# Interface substitutions in a minibinder against a putative Clostridium gamma-glutamylcyclotransferase

The surface covered by the binder spanned two helical segments of the target, an exposed strand and the loop leading into it, and residues near both ends of the chain. The target was a putative gamma-glutamylcyclotransferase from Clostridium, and the binder was a 74-residue miniprotein. All structures and binding outcomes here were computed predictions, not experimental measurements.

Target sequence: MYKFYLFSYGTLMDVKIQKILFEQEIAMVDALLEDYKLYADTDGYFYVKKYVGNVIHGKILELTKEQMWIADQWEDIPMYLRKKVSIKLKNGENRKAFIYEKNNVQSEIAVNYDSLSNLPIEEVIKEAQKIKEIIRLRIKDKSFVYGDI

Starting binder sequence: MRRLRFTRNGRDFVVLAEPEPSRSGAPVMALSVFGEDGEYIIYLEVPDPDATDDDVRAFLENQSDDQFEAGDPD

Here is the predicted structure of the unmutated complex.
Amino acid sequence: MYKFYLFSYGTLMDVKIQKILFEQEIAMVDALLEDYKLYADTDGYFYVKKYVGNVIHGKILELTKEQMWIADQWEDIPMYLRKKVSIKLKNGENRKAFIYEKNNVQSEIAVNYDSLSNLPIEEVIKEAQKIKEIIRLRIKDKSFVYGDI
Amino acid sequence: MRRLRFTRNGRDFVVLAEPEPSRSGAPVMALSVFGEDGEYIIYLEVPDPDATDDDVRAFLENQSDDQFEAGDPD
């Protein structure tokens, strides 16, 4: 069984969003993404861009394969590209974790550091409910258990 | 739903492809990509809901190696 470690800097850290998408709270550990800076795009969601000397504070989420499949759908890959990078933990050690790095950004809008996106949380919740209904229909129509290769 | 095989850098994948609405509601070919042992790899969307198997393979060939990184074993 595989686990997926995801460094999040945005809406996936919100417990209400996690409960909608993953149907549970996700175990999270404080972490730092070095040499990146946080921006908002015109859609109000956050993205990261390489920026030497800068540090982003976020969390590593420990996800199952189904939860990572949900996260990939939330990020609309390949709108965001998924890659493994080195993430610094509180104890000074590094761990490889996935990040989503936005493909072809349109704008470098300043972030609202009081929230996890430049959108009102109510709008993010509505979007999460919409995608969760789509995902629920996909689960009912498909077996996600893959022993029949 | 279609099931196809895809090989990249000596690794074999099973791809489940089905036309589905994206998050925005636009029709796409939704791809769920698994390793030969059934481990989940990645979800990707092709912006053509009528993509053929050859179109899907070409799309996957154009993705970076980063997109095929596996999770961590238990």
């Amino acid at each position: 069984m595989y686990k997926f470690y995801l460094f999040s800097y945005g809406t996936l850290m919100d417990v209400k969003i996690q409960k909608i998408l993953f149907e549970q709270e996700i175990a999270m550990v404080d972490a730092l993404l070095e040499d990146y800076k946080l921006y908002a795009d015109t859609d109000g969601y956050f993205y990261v861009k390489k920026y030497v000397g800068n540090v982003i504070h976020g969390k590593i989420l420990e996800l199952t394969k189904e939860q990572m499949w949900i996260a990939d759908q939330w990020e609309d890959i390949p709108m965001y590209l998924r890659k493994k990078v080195s993430i610094k933990l509180k104890n000074g050690e590094n761990r490889k974790a996935f990040i989503y790095e936005k493909n072809n950004v349109q704008s470098e809008i300043a972030v609202n550091y009081d929230s996890l996106s430049n959108l009102p949380i109510e709008e993010v919740i509505k979007e999460a409910q919409k995608i969760k209904e789509i995902i629920r229909l996909r689960i009912k129509d498909k077996s996600f258990v893959y022993g029949d290769i | 739903m279609r099931r196809l095989r895809f090989t990249r850098n000596g690794r074999d994948f099973v791809v489940l492809a089905e036309p589905e609405p994206s998050r925005s509601g636009a029709p796409v070919m939704a791809l769920s990509v698994f390793g030969e042992d059934g481990e989940y790899i990645i979800y990707l969307e092709v912006p053509d809901p009528d993509a053929t198997d050859d179109d899907v393979r070409a799309f996957l060939e154009n993705q970076s190696d980063d997109q095929f990184e596996a999770g961590d074993p238990d």

In the starting model, the binder's fourth strand (I41 to E45) and the preceding Y40 lay across target W69, D72, I77 and R82. Binder R23 reached from a loop toward target W74 and I131, while the binder's C-terminal tail followed target L81 to K84 and ended at the target's N terminus. Each round introduced substitutions into the baseline, the best design up to that point.

## 1. E20Q/A70E

Carrying E20Q/A70E, the binder formed a stronger predicted interaction with the target than the starting design did. In the binder's tail, E70 kept alanine's backbone hydrogen bond to target K84 and also rested against target Y2, hydrogen bonding to it. On the second strand, Q20 exchanged a salt bridge with target R138 for a hydrogen bond. The longer, polar side chain at position 70 may have secured the tail, although neither substitution was tested alone. Both were carried forward.

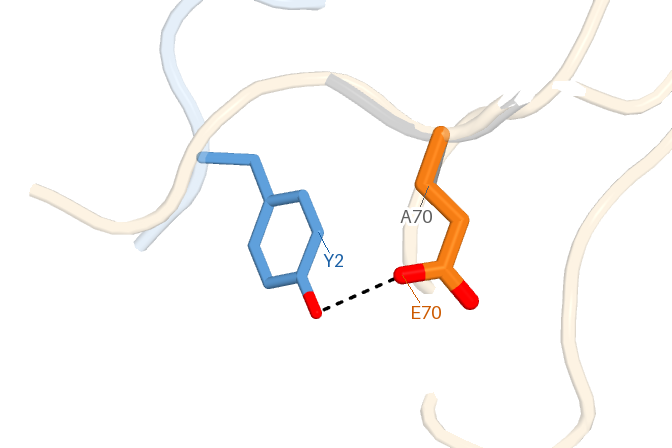
A70E beside target Y2, with the old side chain in gray, the new one in orange and the target in blue. Each close-up shows one of several predicted models, with close polar atoms joined by dashes; a bond that most other predictions lack is treated as absent in the text.

## 2. R23Q/E69D

For the R23Q/E69D variant, binding was expected to be much weaker than the baseline's. Binder R23 had lain against target Y45, W74 and I131 and hydrogen bonded to the W74 backbone. The pose shifted, placing Q23 by target K49 and E101 instead. In the tail, D69 lost glutamate's contacts with target R82 and K84 and only grazed F98. Both side chains were shorter, so lost reach at either site may have contributed.

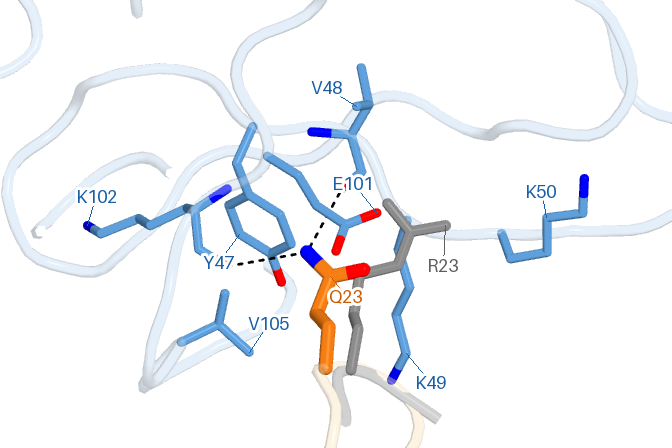
R23Q near target V48, K49, E101 and K102, with the old binder superposed on the new pose.

## 3. V14I/R23M

Relative to the baseline, V14I/R23M was predicted to bind worse. On the binder's second strand, I14 met target I149 just as valine had. Binder M23 lay against target Q73, I131 and I134 but lacked the hydrogen bond to the W74 backbone. Methionine can imitate arginine's aliphatic stem but not its charged tip, a plausible source of the decline.

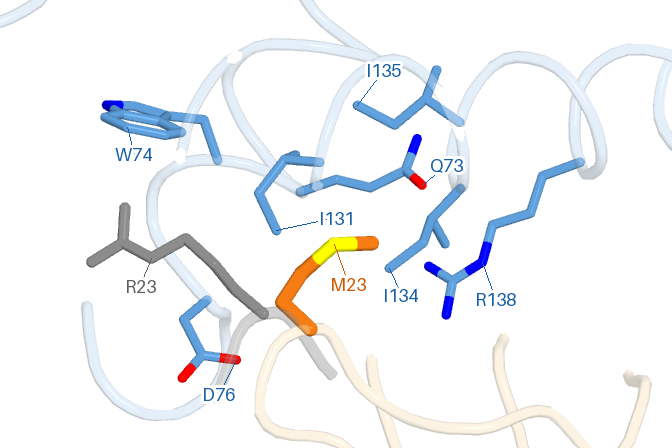
R23M among target Q73, W74, I131 and I134.

## 4. I42N/E70P

With I42N/E70P, the binder's modelled interaction was far weaker than the baseline's. It could not be placed reliably, so only the old contacts offered clues. Binder I42, on the fourth strand, had rested on target I77 and R82, where a small polar amide would probably fit poorly. Proline at binder position 70 removed the side chain that engaged target Y2 and may also have disturbed the backbone hydrogen bond to K84.

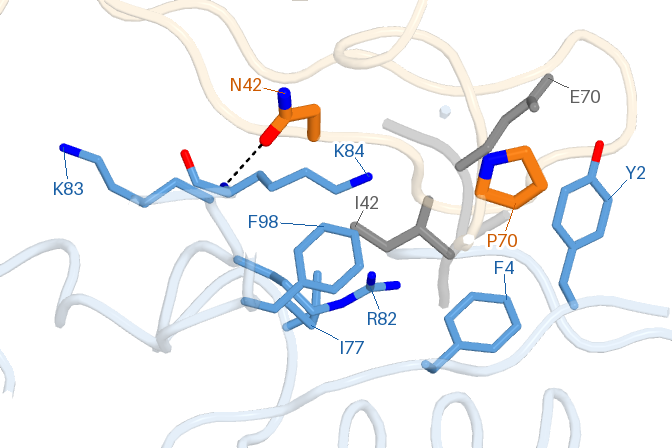
I42N and E70P with target Y2, I77, R82 and K84.

## 5. Y43F/G71Y

For Y43F/G71Y, expected binding fell far below the baseline's. On the fourth strand, binder F43 lacked tyrosine's hydroxyl but stayed against target W69, Q73 and R138 and kept the backbone bond to D72. In the tail, Y71 contacted target Y2, K3 and F4, which glycine had only skimmed. However, binder E70 lost target Y2, and binder E69 lost its backbone bond to target R82. The added ring may have displaced its neighbours, though the missing hydroxyl could also have mattered.

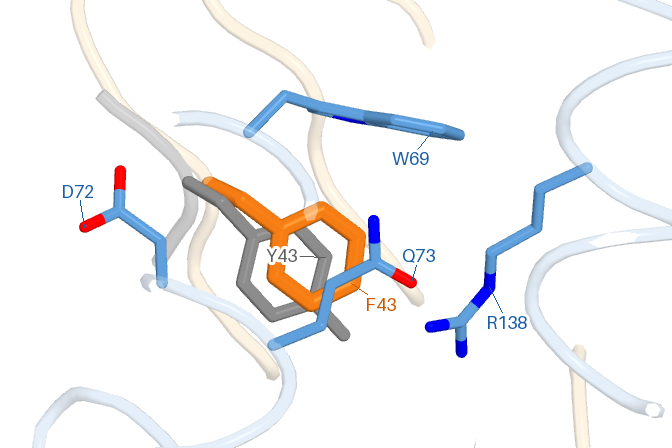
Y43F with target W69, D72, Q73 and R138.

## 6. P21L/E69Q

Compared with the baseline, P21L/E69Q was predicted to bind about the same. Binder position 21, on the second strand, remained at the fringe of target I134. Binder Q69 preserved glutamate's contact with target K84 and F98, hydrogen bonding to the K84 backbone in place of the bond to R82. A negative charge therefore seemed dispensable here when side-chain length was preserved. The baseline was retained.

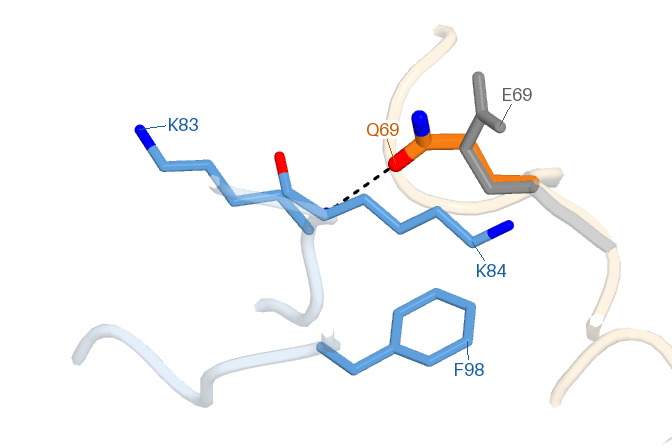
E69Q beside target K83, K84 and F98.

## 7. Y43H/E69R

Bearing Y43H/E69R, the binder made a much weaker computed interaction than the baseline. Binder Y43 had been surrounded by target W69, D72, Q73 and R138, and binder E69 had sat against target K84 and F98. Neither replacement held a persistent contact. Histidine may have been too small and polar for the tyrosine site, while arginine may have been repelled by target R82 and K84.

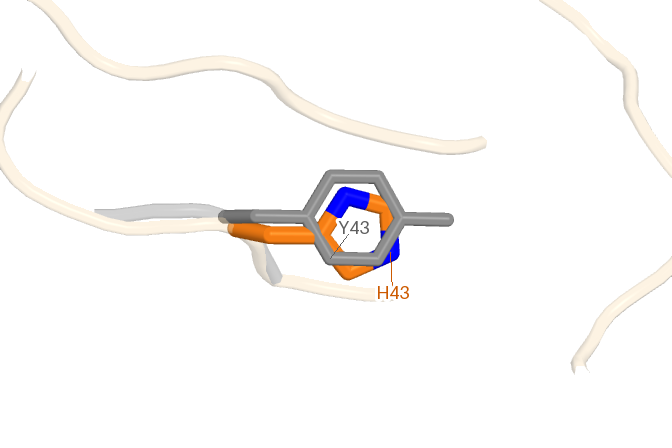
Y43H with the old binder superposed on the new pose and no target residue near enough to draw.

## 8. R23V/S32L

For the R23V/S32L variant, much weaker binding than the baseline's was expected. No dependable pose emerged. Valine at binder position 23 could not supply arginine's side-chain hydrogen bond to target W74. On the third strand, leucine replaced a small serine that had hydrogen bonded to target W69. Either loss of polarity might have been responsible.

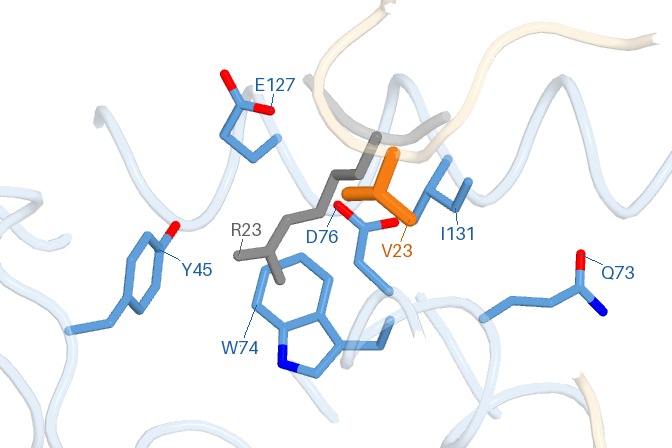
R23V superposed on the earlier pose, near target Y45, W74, E127 and I131.

## 9. E18K/D66Y

Relative to the baseline, E18K/D66Y was modelled as binding worse. On the second strand, binder K18 turned a like-charge approach to target D141 into a salt bridge and also met F144. In the tail, Y66 extended aspartate's contact with target K83 to L81 and R82. These apparent gains did not explain the outcome, although elsewhere binder R23 left target Y45 and binder F34 left target I149.

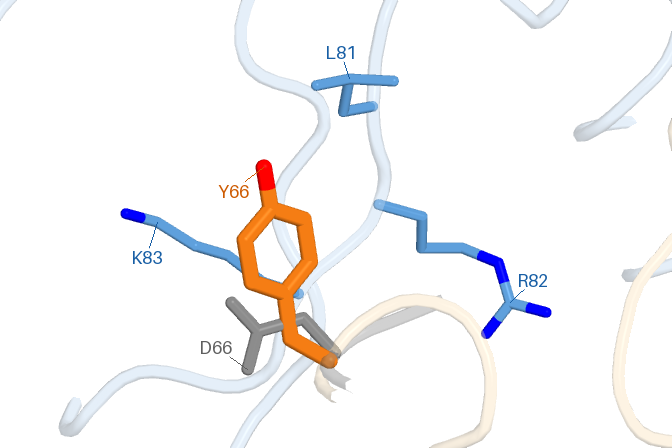
D66Y alongside target L81, R82 and K83.

## 10. G71F/D72Y

Carrying G71F/D72Y, the binder had a far weaker predicted interaction than the baseline. Binder D72 had tied down the tail through a backbone hydrogen bond with target K3, contact with Y5 and a salt bridge with K84, whereas Y72 merely brushed K84. Binder F71 settled against target F4 and F98, while binder Y40 lost its contact with F4. The new aromatic contacts apparently could not compensate for those surrendered.

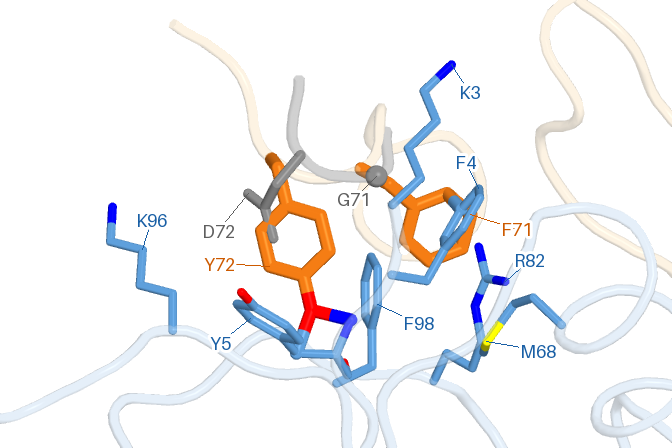
G71F and D72Y with target K3, F4, Y5 and F98.

## 11. S32D/F34L

For S32D/F34L, binding was expected to be on par with the baseline's. On the third strand, binder D32 kept serine's hydrogen bond to target W69 and added salt bridges with R138 and K142. Nearby, binder L34 lost phenylalanine's contact with target I149 and scarcely reached F144. The gain and loss may have cancelled, or both may have been minor. Neither substitution was kept.

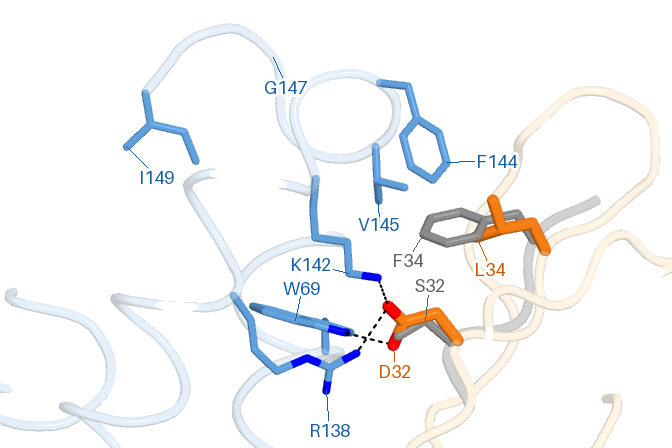
S32D and F34L with target W69, R138, K142, F144 and I149.

## 12. L44F/Q63F

Relative to the baseline, L44F/Q63F was predicted to bind better. On the fourth strand, binder F44 extended leucine's contact with target I77 to P78. Binder loop residue Q63 had made no lasting contact, but F63 lay against target P78 and L81. Together, the rings probably buried this nonpolar patch more fully, outweighing lost hydrogen bonds such as that from binder Q20 to target R138. Both substitutions joined E20Q/A70E in the new baseline.

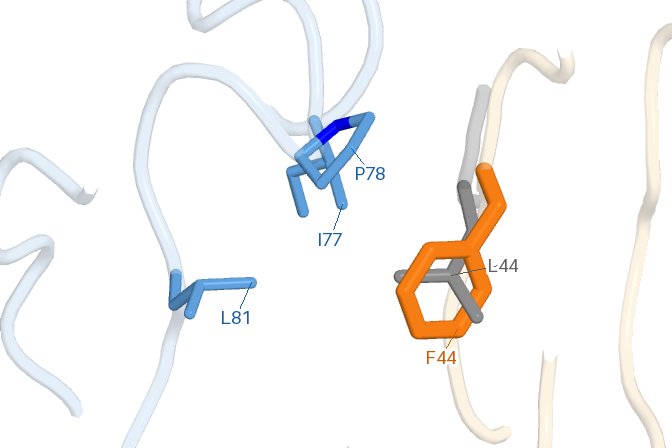
L44F beside target I77, P78 and L81.

## 13. R23K/E70D

With R23K/E70D, the binder's modelled interaction roughly matched the baseline's. Binder K23 retained the hydrogen bond to the target W74 backbone and the contact with I131, though not that with K130. Binder D70 no longer hydrogen bonded to target Y2 but still touched it and kept the backbone bond to K84. These charge-preserving changes seemed to retain what mattered, and the baseline stayed unchanged.

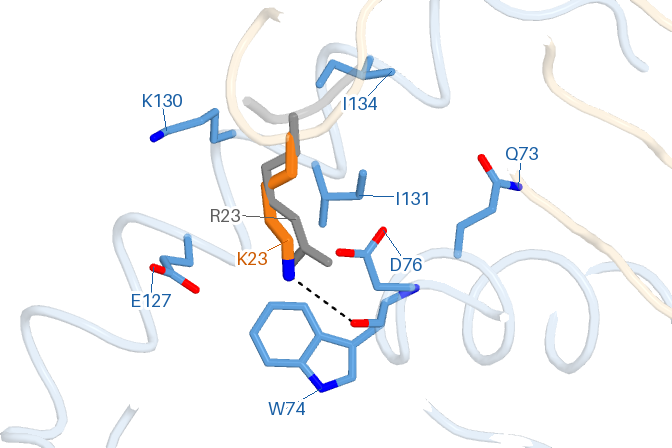
R23K among target W74, E127, K130 and I131.

## 14. E69F/D72R

For the E69F/D72R variant, expected binding was much weaker than the baseline's. Binder F69 gave up glutamate's contacts with target K84 and F98 and found no stable alternative. Binder R72 made only a backbone hydrogen bond to target K84, losing the salt bridge and the contacts with K3 and Y5. Removing both acids and adding a positive charge probably left the tail ill suited to this lysine-rich surface.

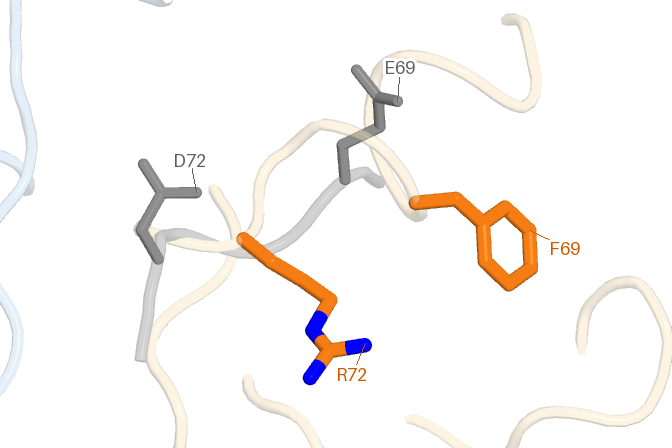
E69F and D72R with the old binder superposed on the new pose and no target residue within drawing range.

## 15. R23L/E39K

Against the baseline, R23L/E39K was predicted to bind far worse. Binder L23 still touched target I131 but lost K130 and the hydrogen bond to W74. In the loop before the fourth strand, binder K39 met target Y2 as glutamate had, yet binder E70 lost its hold on that tyrosine. The result was consistent with a need for a long, basic residue at position 23, though the charge reversal may also have contributed.

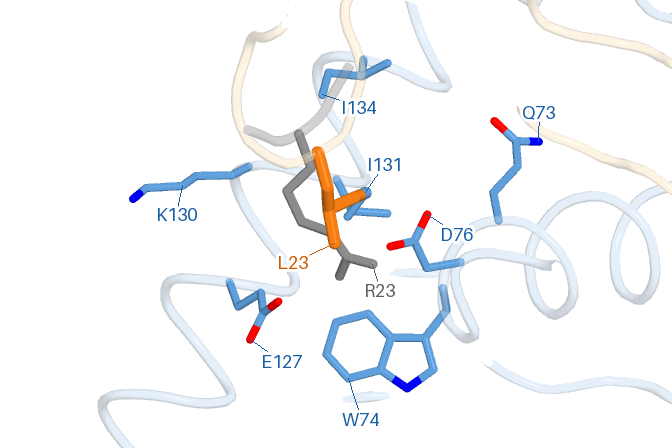
R23L near target W74, K130, I131 and I134.

## 16. Q20E/F63L

Bearing Q20E/F63L, the binder formed a much weaker computed interaction than the baseline. Binder E20 stayed against target R138 without recovering the salt bridge seen in the starting design. Binder L63 lost phenylalanine's contacts with target P78 and L81. This suggested that position 63 needed reach as well as hydrophobicity, although the reversion at position 20 could not be excluded as a cause.

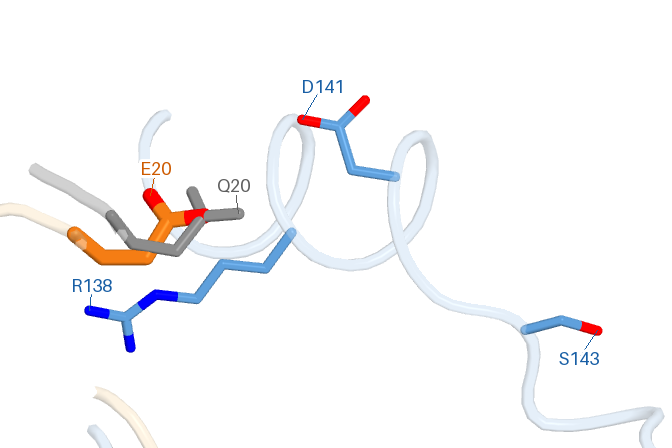
Q20E with target R138, D141 and S143.

## 17. S32I/E39L

For S32I/E39L, binding was expected to be far weaker than the baseline's. The binder adopted a different pose. Its I32 lay by target P78, having lost serine's hydrogen bond to W69. Its residue 39 moved from target Y2 to F4, K65, M68 and W69, the site occupied by binder Y40 in the baseline. Making both polar positions hydrophobic may have encouraged a less complementary arrangement.

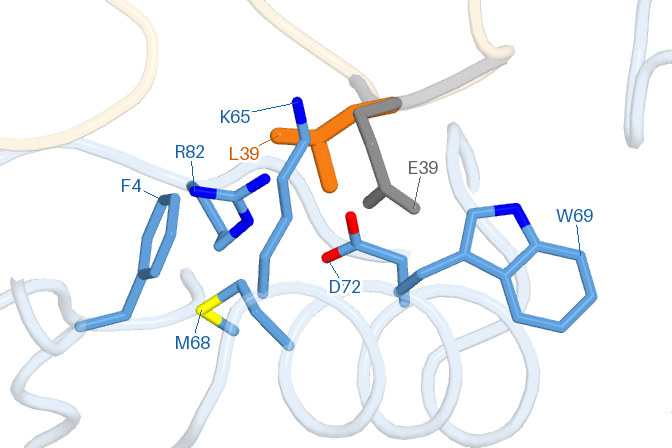
E39L near target F4, K65, M68 and W69, with the old binder superposed on the new pose.

## Final design and target preferences

The best design arose in round 12 and carried E20Q/L44F/Q63F/A70E. It was predicted to bind far better than the starting design, with a confidently modelled interface.

Final binder sequence: MRRLRFTRNGRDFVVLAEPQPSRSGAPVMALSVFGEDGEYIIYFEVPDPDATDDDVRAFLENFSDDQFEEGDPD

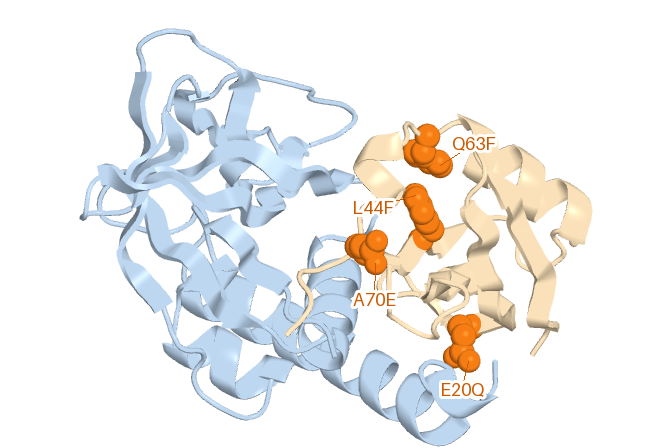
The final complex, with the target in pale blue, the binder in pale orange and the side chains differing from the start as orange spheres.

Because substitutions came in pairs, preferences at single positions remained inferences. The predictions favored an aromatic and nonpolar center, with binder Y40 and Y43 against the helix bearing target W69, and binder I42, F44 and F63 covering target I77, P78 and L81. Variants with asparagine at binder position 42, phenylalanine or histidine at 43, or leucine at 63 all fared much worse.

Around that center, the predictions favored arginine or lysine at binder position 23, able to reach the target W74 backbone, and serine or aspartate at 32, able to hydrogen bond to target W69. Hydrophobic replacements at either position, and loss of binder E39, appeared only in poorer variants.

In the binder's tail, the predictions favored glutamate or glutamine at 69, an acid at 70 beside target Y2, glycine at 71, and aspartate at 72 paired with target K84. They disfavored variants with aromatic rings at binder positions 66, 69, 71 or 72, or arginine at 69 or 72. Added bulk thus appeared to suit the target's nonpolar patch, while its basic strand and N terminus were better matched by a polar, largely acidic tail.